Researcher: The target is HesB, an Fe-S cluster assembly protein from Chloroflexota: MSIEVTDNAKMELLKTLERLSLEDGQYLRLTTPPSWTGPGDFGIVLDTEQDFDTKIEFNEQVVLLINEQLLSQYEKVIFDFKETPEGLSFALDIY

The starting binder is this nanobody: QVQLVESGGGLVQAGGSLRLSCAASGSIYSNNVMGWYRQAPGKERELVAAISTGGSTNYADSVKGRFTISRDNAKNTVYLQMNSLKPEDTAVYYCNFRGYTDDLGLRIEINYWGKGTPVTVSS

Backbone model:
Amino acid sequence: MSIEVTDNAKMELLKTLERLSLEDGQYLRLTTPPSWTGPGDFGIVLDTEQDFDTKIEFNEQVVLLINEQLLSQYEKVIFDFKETPEGLSFALDIY
Amino acid sequence: QVQLVESGGGLVQAGGSLRLSCAASGSIYSNNVMGWYRQAPGKERELVAAISTGGSTNYADSVKGRFTISRDNAKNTVYLQMNSLKPEDTAVYYCNFRGYTDDLGLRIEINYWGKGTPVTVSS
């Protein structure tokens, strides 16, 4: 198991989806390079469901897609929504 | 991916000094904060000192005046000079590399953690 998505993160992702006007079949995806082309090693993008996606659900809604290849790259990752030095934020902790 | 290599820990007598180093390599975020956290047995991990790429520093009250954090941006390396060490400074010291990503209005703090380097301060 390479990533944990906490209930705090799932709840905030659900709130985020309520604020976004996504079309049917669009999802949020946690991604890494080479698919992620922005700064750093991680990003969240809009995408359609693909083979070997893990669907993260909260209240029977899909709140995040994570591809199996991402899950295999890391030994331990925690994706949370918590107090950080910069205030309340999503946080990834990479061990 | 960011990789962190820590060094400089060990055993030292009270009143002594140690210098910790942590080198970051890989996918370095241009704006980042590097620093040191410590965890003593039975306690939560706590901030010791942090420094931004711009040189802004933050210290725990318990180490102010005794510890100095610095960095070499060209080497992506952070240093912690620990002077006037006390037995209460005994802990495992963890390097932290903190960056940020933002898309779709979703700000994510990204924290990489080192494996830790033990520091023991004897009486």
């Amino acid at each position: 198991m390479s990533i944990e998505v906490t209930d705090n993160a799932k709840m905030e992702l659900l709130k985020t989806l309520e604020r976004l006007s996504l079309e049917d079949g669009q999802y949020l995806r946690l991604t890494t390079p080479p698919s992620w082309t922005g700064p750093g090693d991680f990003g969240i993008v809009l995408d359609t469901e693909q083979d070997f996606d893990t669907k993260i659900e909260f209240n029977e809604q899909v709140v995040l897609l994570i591809n199996e290849q991402l899950l295999s790259q890391y030994e331990k990752v925690i994706f949370d929504f918590k107090e950080t030095p910069e205030g309340l934020s999503f946080a990834l902790d990479i061990y | 991916q960011v990789q962190l290599v820590e060094s400089g820990g060990g055993l030292v007598q009270a009143g002594g000094s140690l210098r910790l180093s942590c080198a970051a390599s890989g996918s370095i975020y241009s704006n980042n904060v590097m620093g040191w956290y410590r965890q003593a047995p039975g306690k939560e991990r706590e901030l010791v000192a942090a420094i931004s790429t711009g040189g802004s520093t933050n210290y725990a009250d318990s180490v102010k005046g005794r510890f100095t954090i610095s960095r070499d941006n060209a080497k992506n390396t952070v240093y912690l000079q620990m002077n006037s060490l006390k037995p209460e400074d005994t802990a495992v010291y963890y390097c932290n590399f903190r960056g940020y990503t933002d898309d779709l209005g979703l700000r994510i703090e990204i924290n990489y953690w080192g494996k830790g380097t033990p520091v023991t301060v004897s009486s």

How does it sit on the target?

Modeller: The structures and the direction of every binding change are computational predictions, unconfirmed by experiment. Numbering is sequential along each chain, with no antibody scheme applied.

Most contacts come from the binder's CDR3 loop. Its E109 and N111, followed by framework W113, form backbone hydrogen bonds along the target strand carrying F90, L92 and I94. Binder L106, I108 and I110 rest on a hydrophobic patch that includes target F42, I44, F90 and L92, while CDR1 lies by the target loop around D41.

Researcher: What happens with L to K at position 106 and E to P at position 109?

Modeller: That variant underperforms the starting design in silico. Its placement is too uncertain to describe new contacts. Lysine may be unwelcome where leucine met target T16, I44 and F90, and proline lacks the backbone NH used in strand pairing. The starting design remains the incumbent, the design on which the next edits are made.

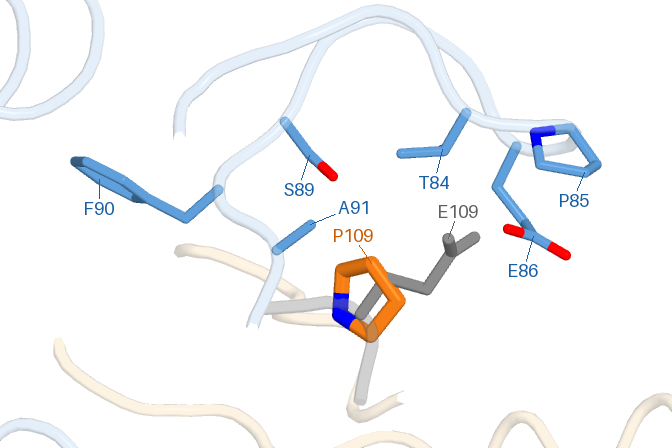
E to P at position 109 near target T84 and F90, with the old side chain gray, the new one orange and target residues blue. Only one of the repeated predictions is pictured each time, with dashes for its possible hydrogen bonds; the text follows the consensus of the predictions, so the two can differ.

Researcher: And G to V at position 105, with E to V at position 109?

Modeller: This is expected to be a stronger binder and becomes the incumbent. Glycine had no steady contact, whereas V105 touches target I44 and L46, although binder L104 loses some of its packing. V109 preserves the strand pairing and exchanges target T84 for A91. Binder N111 also gains a hydrogen bond to target D93. Valine adds nonpolar surface and suits strands, so either edit could help.

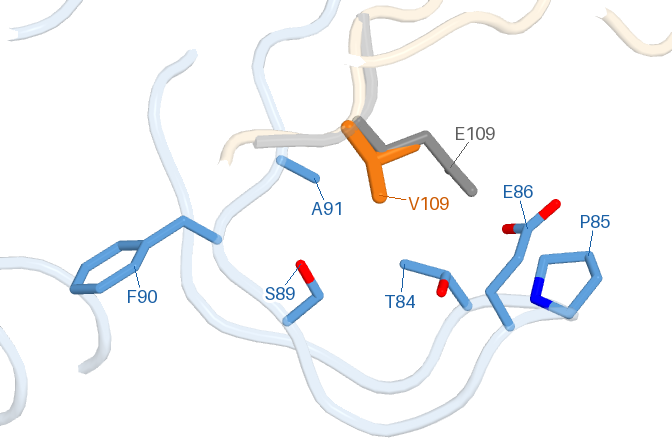
E to V at position 109, beside target T84, F90 and A91.

Researcher: How about S to D at position 27 and I to L at position 110?

Modeller: The pair underperforms the incumbent in silico. Serine hydrogen-bonded to target D41, and aspartate puts a like charge there, which probably repels. L110 still reaches target L92 but lets go of F42. Both edits are dropped.

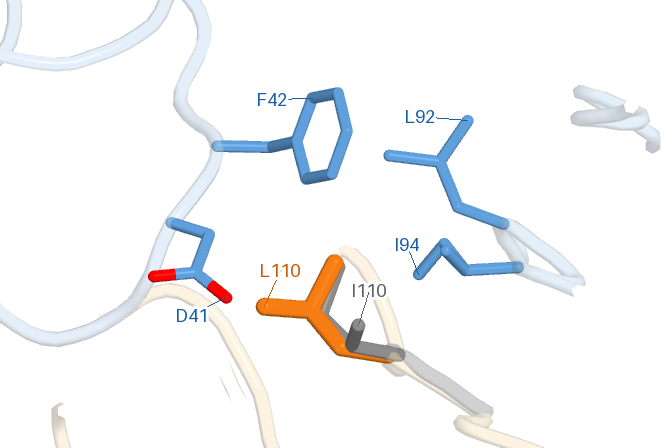
I to L at position 110, with target F42 and L92.

Researcher: What about R to L at position 98 and Y to I at position 112?

Modeller: The result is expected to be a far weaker binder, with no reliable placement on the target. R98 had formed a salt bridge with target E86, while Y112 hydrogen-bonded to target D41 and lay against F42 and I94. Neither new side chain can supply those polar interactions, a plausible reason for the drop.

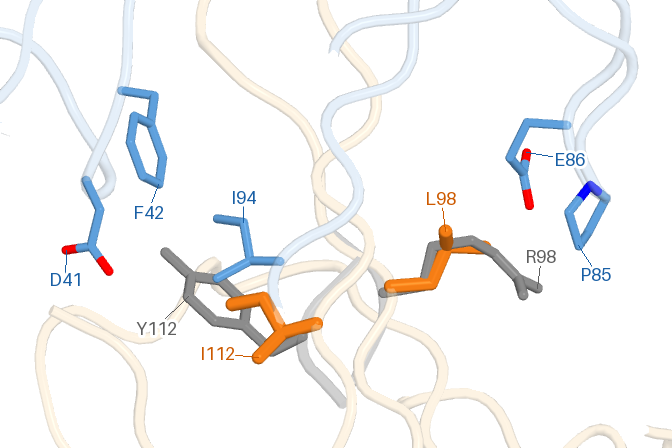
R to L at position 98 and Y to I at position 112, near target D41 and E86.

Researcher: Take T to S at position 101 and D to S at position 103.

Modeller: This variant outperforms the incumbent in silico, and both serines carry forward. T101 only grazed the target, and D103 had no steady partner. Now S101 hydrogen-bonds to the backbone of target F42, while S103 bonds to that of target I44 and touches W36. Small hydroxyl side chains seem well suited to approaching this stretch of backbone.

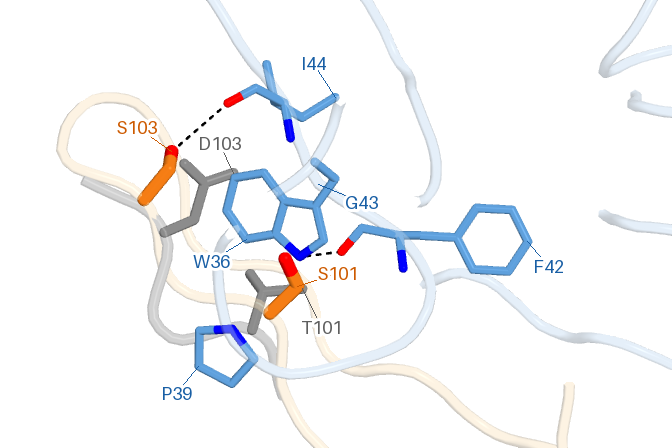
T to S at position 101 and D to S at position 103, by target W36, F42 and I44.

Researcher: What comes of R to H at position 98 and I to T at position 110?

Modeller: It underperforms by a wide margin in silico. Histidine replaces the salt bridge to target E86 with a hydrogen bond and gives up target P85. T110 still touches target F42, but brings a polar group to a hydrophobic surface. Either change may be costly.

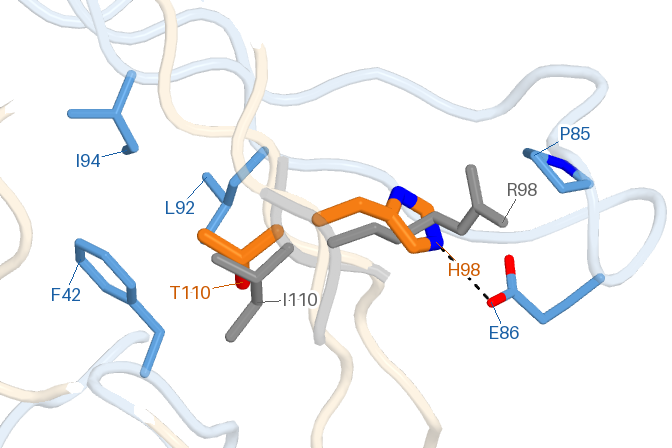
R to H at position 98 and I to T at position 110, with target F42 and E86.

Researcher: And S to N at position 101, with R to L at position 107?

Modeller: That is expected to be a weaker binder. N101 keeps the backbone bond to target F42 and picks up W36, and L107 gains a backbone bond to target S89, which arginine only brushed. The cost may lie elsewhere: binder S103 loses target W36, and binder I108 loses target F79.

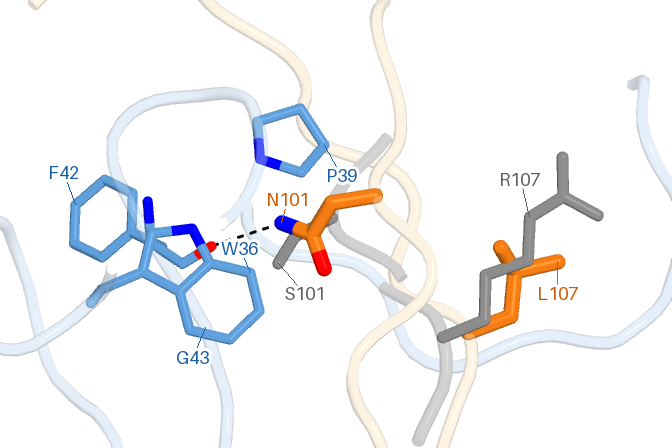
S to N at position 101 and R to L at position 107, with target W36 and F42.

Researcher: How do R to Y at position 98 and V to H at position 109 fare?

Modeller: They underperform in silico. Y98 stays against target P85 without the salt bridge to E86. H109 keeps the strand pairing and adds contacts with target T84, E86 and S89, and binder R107 now bridges to target E86. These gains apparently fail to offset the losses, which include binder I108's contact with target L92.

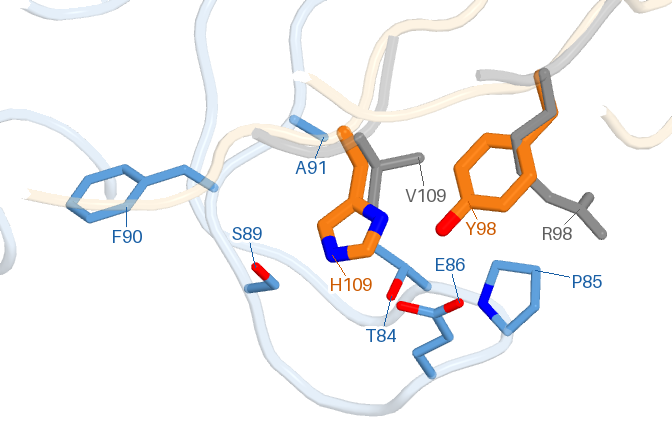
R to Y at position 98 and V to H at position 109, near target P85, E86 and S89.

Researcher: Consider R to H at position 98 with Y to R at position 100.

Modeller: This variant is expected to be a weaker binder than the incumbent. H98 again trades the salt bridge for a hydrogen bond. Y100 rested on target E86, but R100 hardly reaches it, so moving the positive charge along the loop seems no substitute for R98.

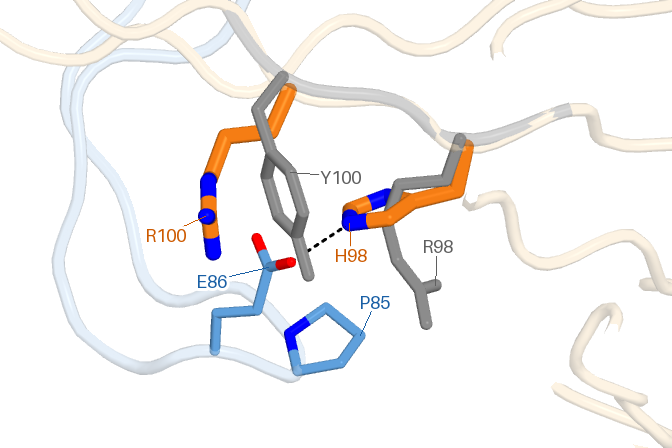
R to H at position 98 and Y to R at position 100, beside target P85 and E86.

Researcher: What about V to I at position 33 and N to H at position 111?

Modeller: In silico, it underperforms heavily. I33 just skims target E86, where valine had no steady contact. H111 retains the strand pairing but loses asparagine's hydrogen bond to target D93, and binder W113 stops packing against that aspartate. This suggests that the fit around target D93 matters, though the contacts do not fully explain so large a drop.

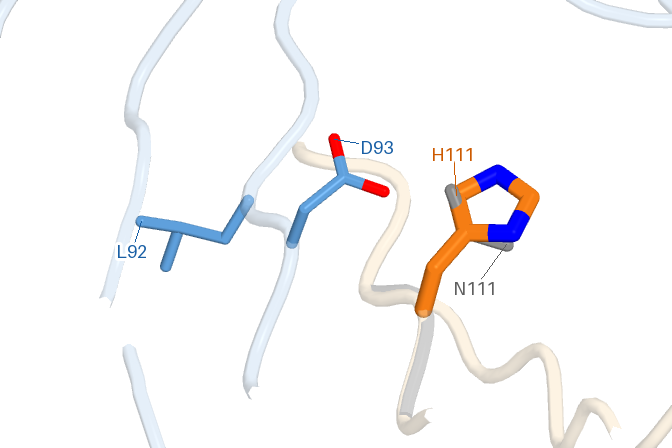
N to H at position 111, with target L92 and D93.

Researcher: And Y to I at position 100, with V to A at position 109?

Modeller: The variant performs about level in silico, so the incumbent stays. I100 loses tyrosine's contact with target E86, while A109 keeps the backbone bonds and touches target A91. Binder N111's hydrogen bond to target D93 disappears here too, so losing it need not be decisive.

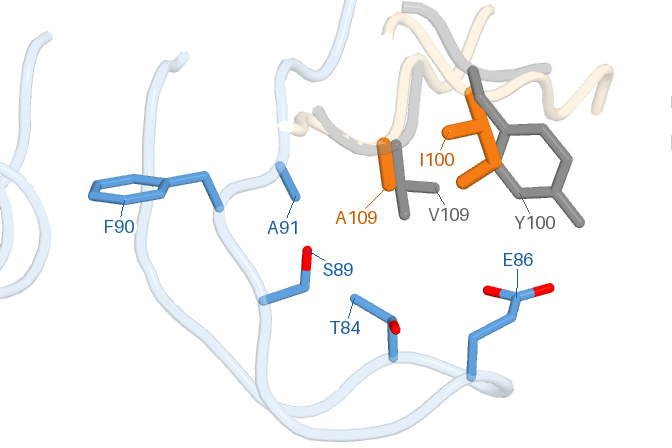
Y to I at position 100 and V to A at position 109, near target E86 and A91.

Researcher: How about G to V at position 99 with Y to I at position 100?

Modeller: This pair outperforms the incumbent in silico and takes its place. V99 meets target P39, where glycine had no steady contact, and I100 this time keeps the contact with target E86. Binder S101 gains a bond to the backbone of target P39, and binder I108 reaches target F42. Valine may steady the loop, but neither edit is tested alone.

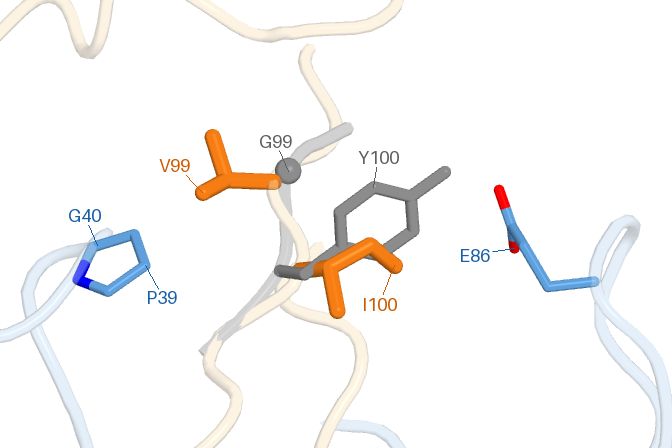
G to V at position 99 and Y to I at position 100, by target P39 and E86.

Researcher: What follows from I to W at position 108 and V to S at position 109?

Modeller: A weaker binder is expected. Tryptophan retains isoleucine's partners and adds target L30, G43 and I44, while S109 preserves the strand pairing. However, binder S101 and S103 lose their bonds to the backbone of target F42 and I44. The bulky ring may gain its contacts by displacing the neighbouring loop.

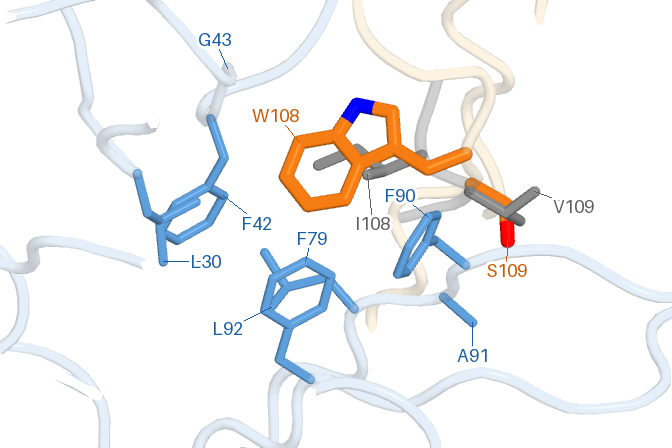
I to W at position 108 and V to S at position 109, among target L30, F42, F79 and F90.

Researcher: Take Y to S at position 29 and V to T at position 33.

Modeller: Predicted binding is essentially unchanged, and neither edit is kept. S29 swaps tyrosine's packing against target P39 for a hydrogen bond to the backbone of target G40, perhaps an even trade. Position 33 has no steady contact either way.

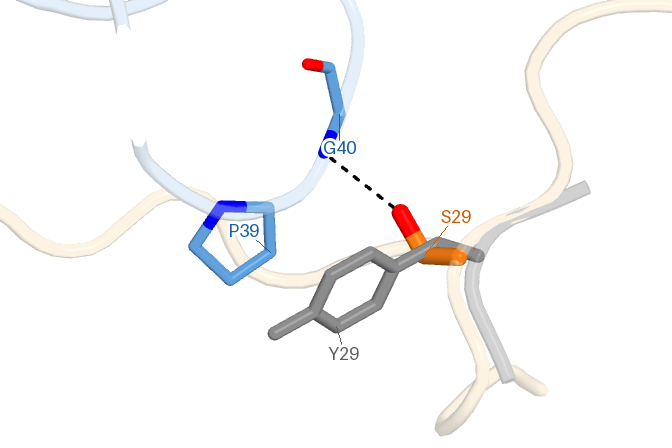
Y to S at position 29, beside target P39 and G40.

Researcher: And V to Y at position 99, with S to Q at position 101?

Modeller: That roughly ties with the incumbent in silico and does not replace it. Position 99 shifts from target P39 to G40 and the backbone of D41, and Q101 keeps serine's bonds. Binder S103 loses its hold on target W36 and I44, possibly cancelling the gains.

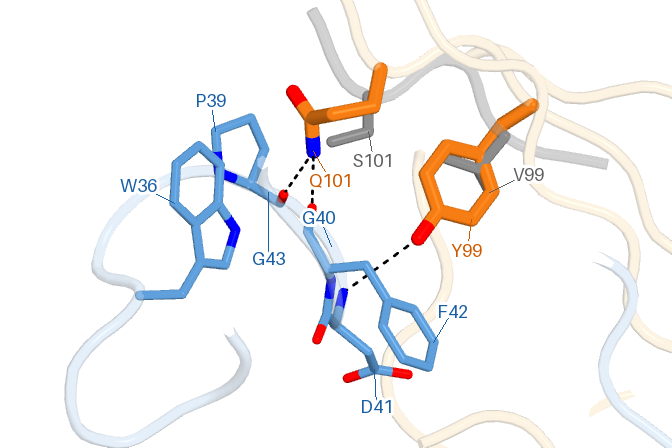
V to Y at position 99 and S to Q at position 101, along target P39 to F42.

Researcher: What about D to N at position 102 and I to G at position 108?

Modeller: This is expected to be a much weaker binder. Position 102 stays at the fringe of target W36 and P39. I108 had nestled among target F42, F79, F90 and L92, whereas glycine makes only glancing contact. Emptying that hydrophobic pocket is the likelier cause.

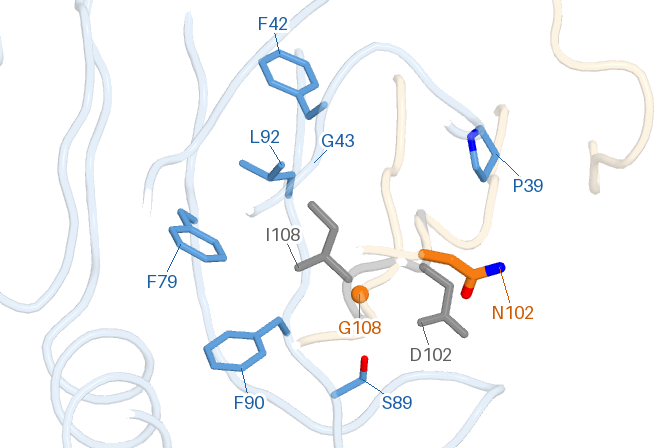
D to N at position 102 and I to G at position 108, with target P39, F42, F79 and F90.

Researcher: How do S to F at position 103 and R to P at position 107 fare?

Modeller: Together they underperform in silico. F103 still touches target W36 but loses serine's hydrogen bond to the backbone of target I44. Like arginine, P107 scarcely meets the target, though it may constrain the loop unfavourably.

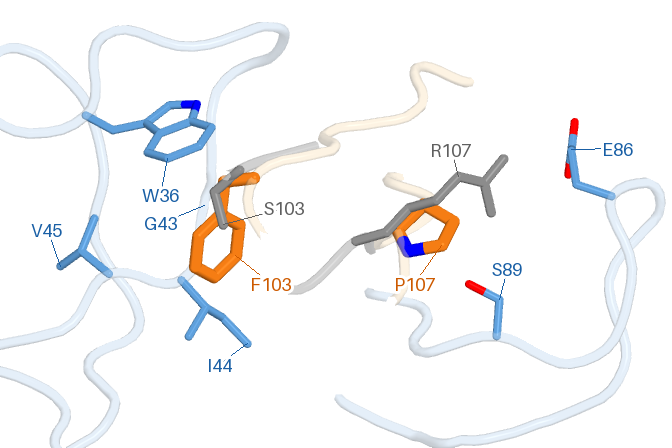
S to F at position 103 and R to P at position 107, near target W36, I44 and S89.

Researcher: And D to Y at position 102, with I to V at position 110?

Modeller: There is no clear difference in silico, so the incumbent stands. Position 102 remains peripheral. V110 keeps target G40 and exchanges F42 for L92, suggesting that a smaller branched hydrophobic residue can serve here.

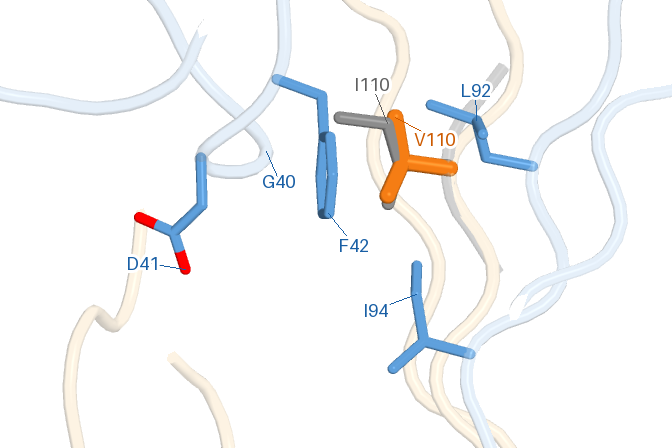
I to V at position 110, with target G40, F42 and L92.

Researcher: Which design comes out best overall?

Modeller: The one that adds V99, I100, S101, S103, V105 and V109 to the starting nanobody, all in CDR3. It is expected to be a far stronger binder than the start, and its interface is predicted with confidence. Its sequence is: QVQLVESGGGLVQAGGSLRLSCAASGSIYSNNVMGWYRQAPGKERELVAAISTGGSTNYADSVKGRFTISRDNAKNTVYLQMNSLKPEDTAVYYCNFRVISDSLVLRIVINYWGKGTPVTVSS

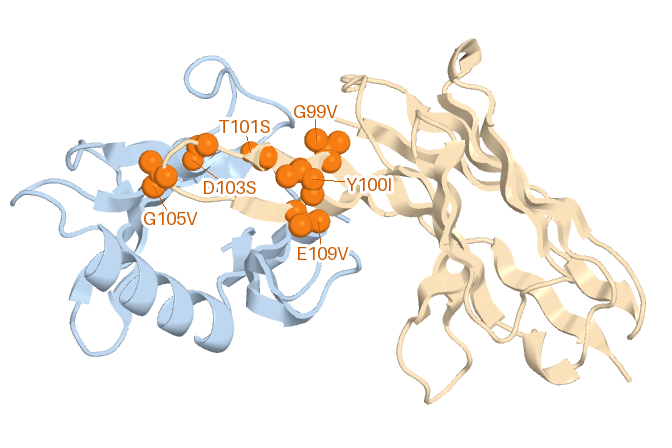
The whole final complex, with the target pale blue, the binder pale orange and side chains that differ from the start as orange spheres.

Researcher: So what does this target want from a binder?

Modeller: Since the edits come in pairs, individual preferences are inferences. The predictions favor backbone pairing from binder positions 109, 111 and 113 to target F90, L92 and I94, with valine or perhaps alanine at 109 and asparagine at 111. Next to that strand, they favor aliphatic residues on the hydrophobic patch: valine at 105, leucine at 106, isoleucine at 108, and isoleucine or valine at 110.

Around this core, they favor arginine at 98 for target E86, tyrosine at 112 for target D41, a side chain at 99 that reaches target P39 or G40, and serines at 101 and 103 to bond with the target backbone, though glutamine appears tolerated at 101. They argue against replacing R98, putting glycine or tryptophan at 108, introducing proline at 107 or 109, adding polar groups to the hydrophobic patch, or placing an acid beside target D41.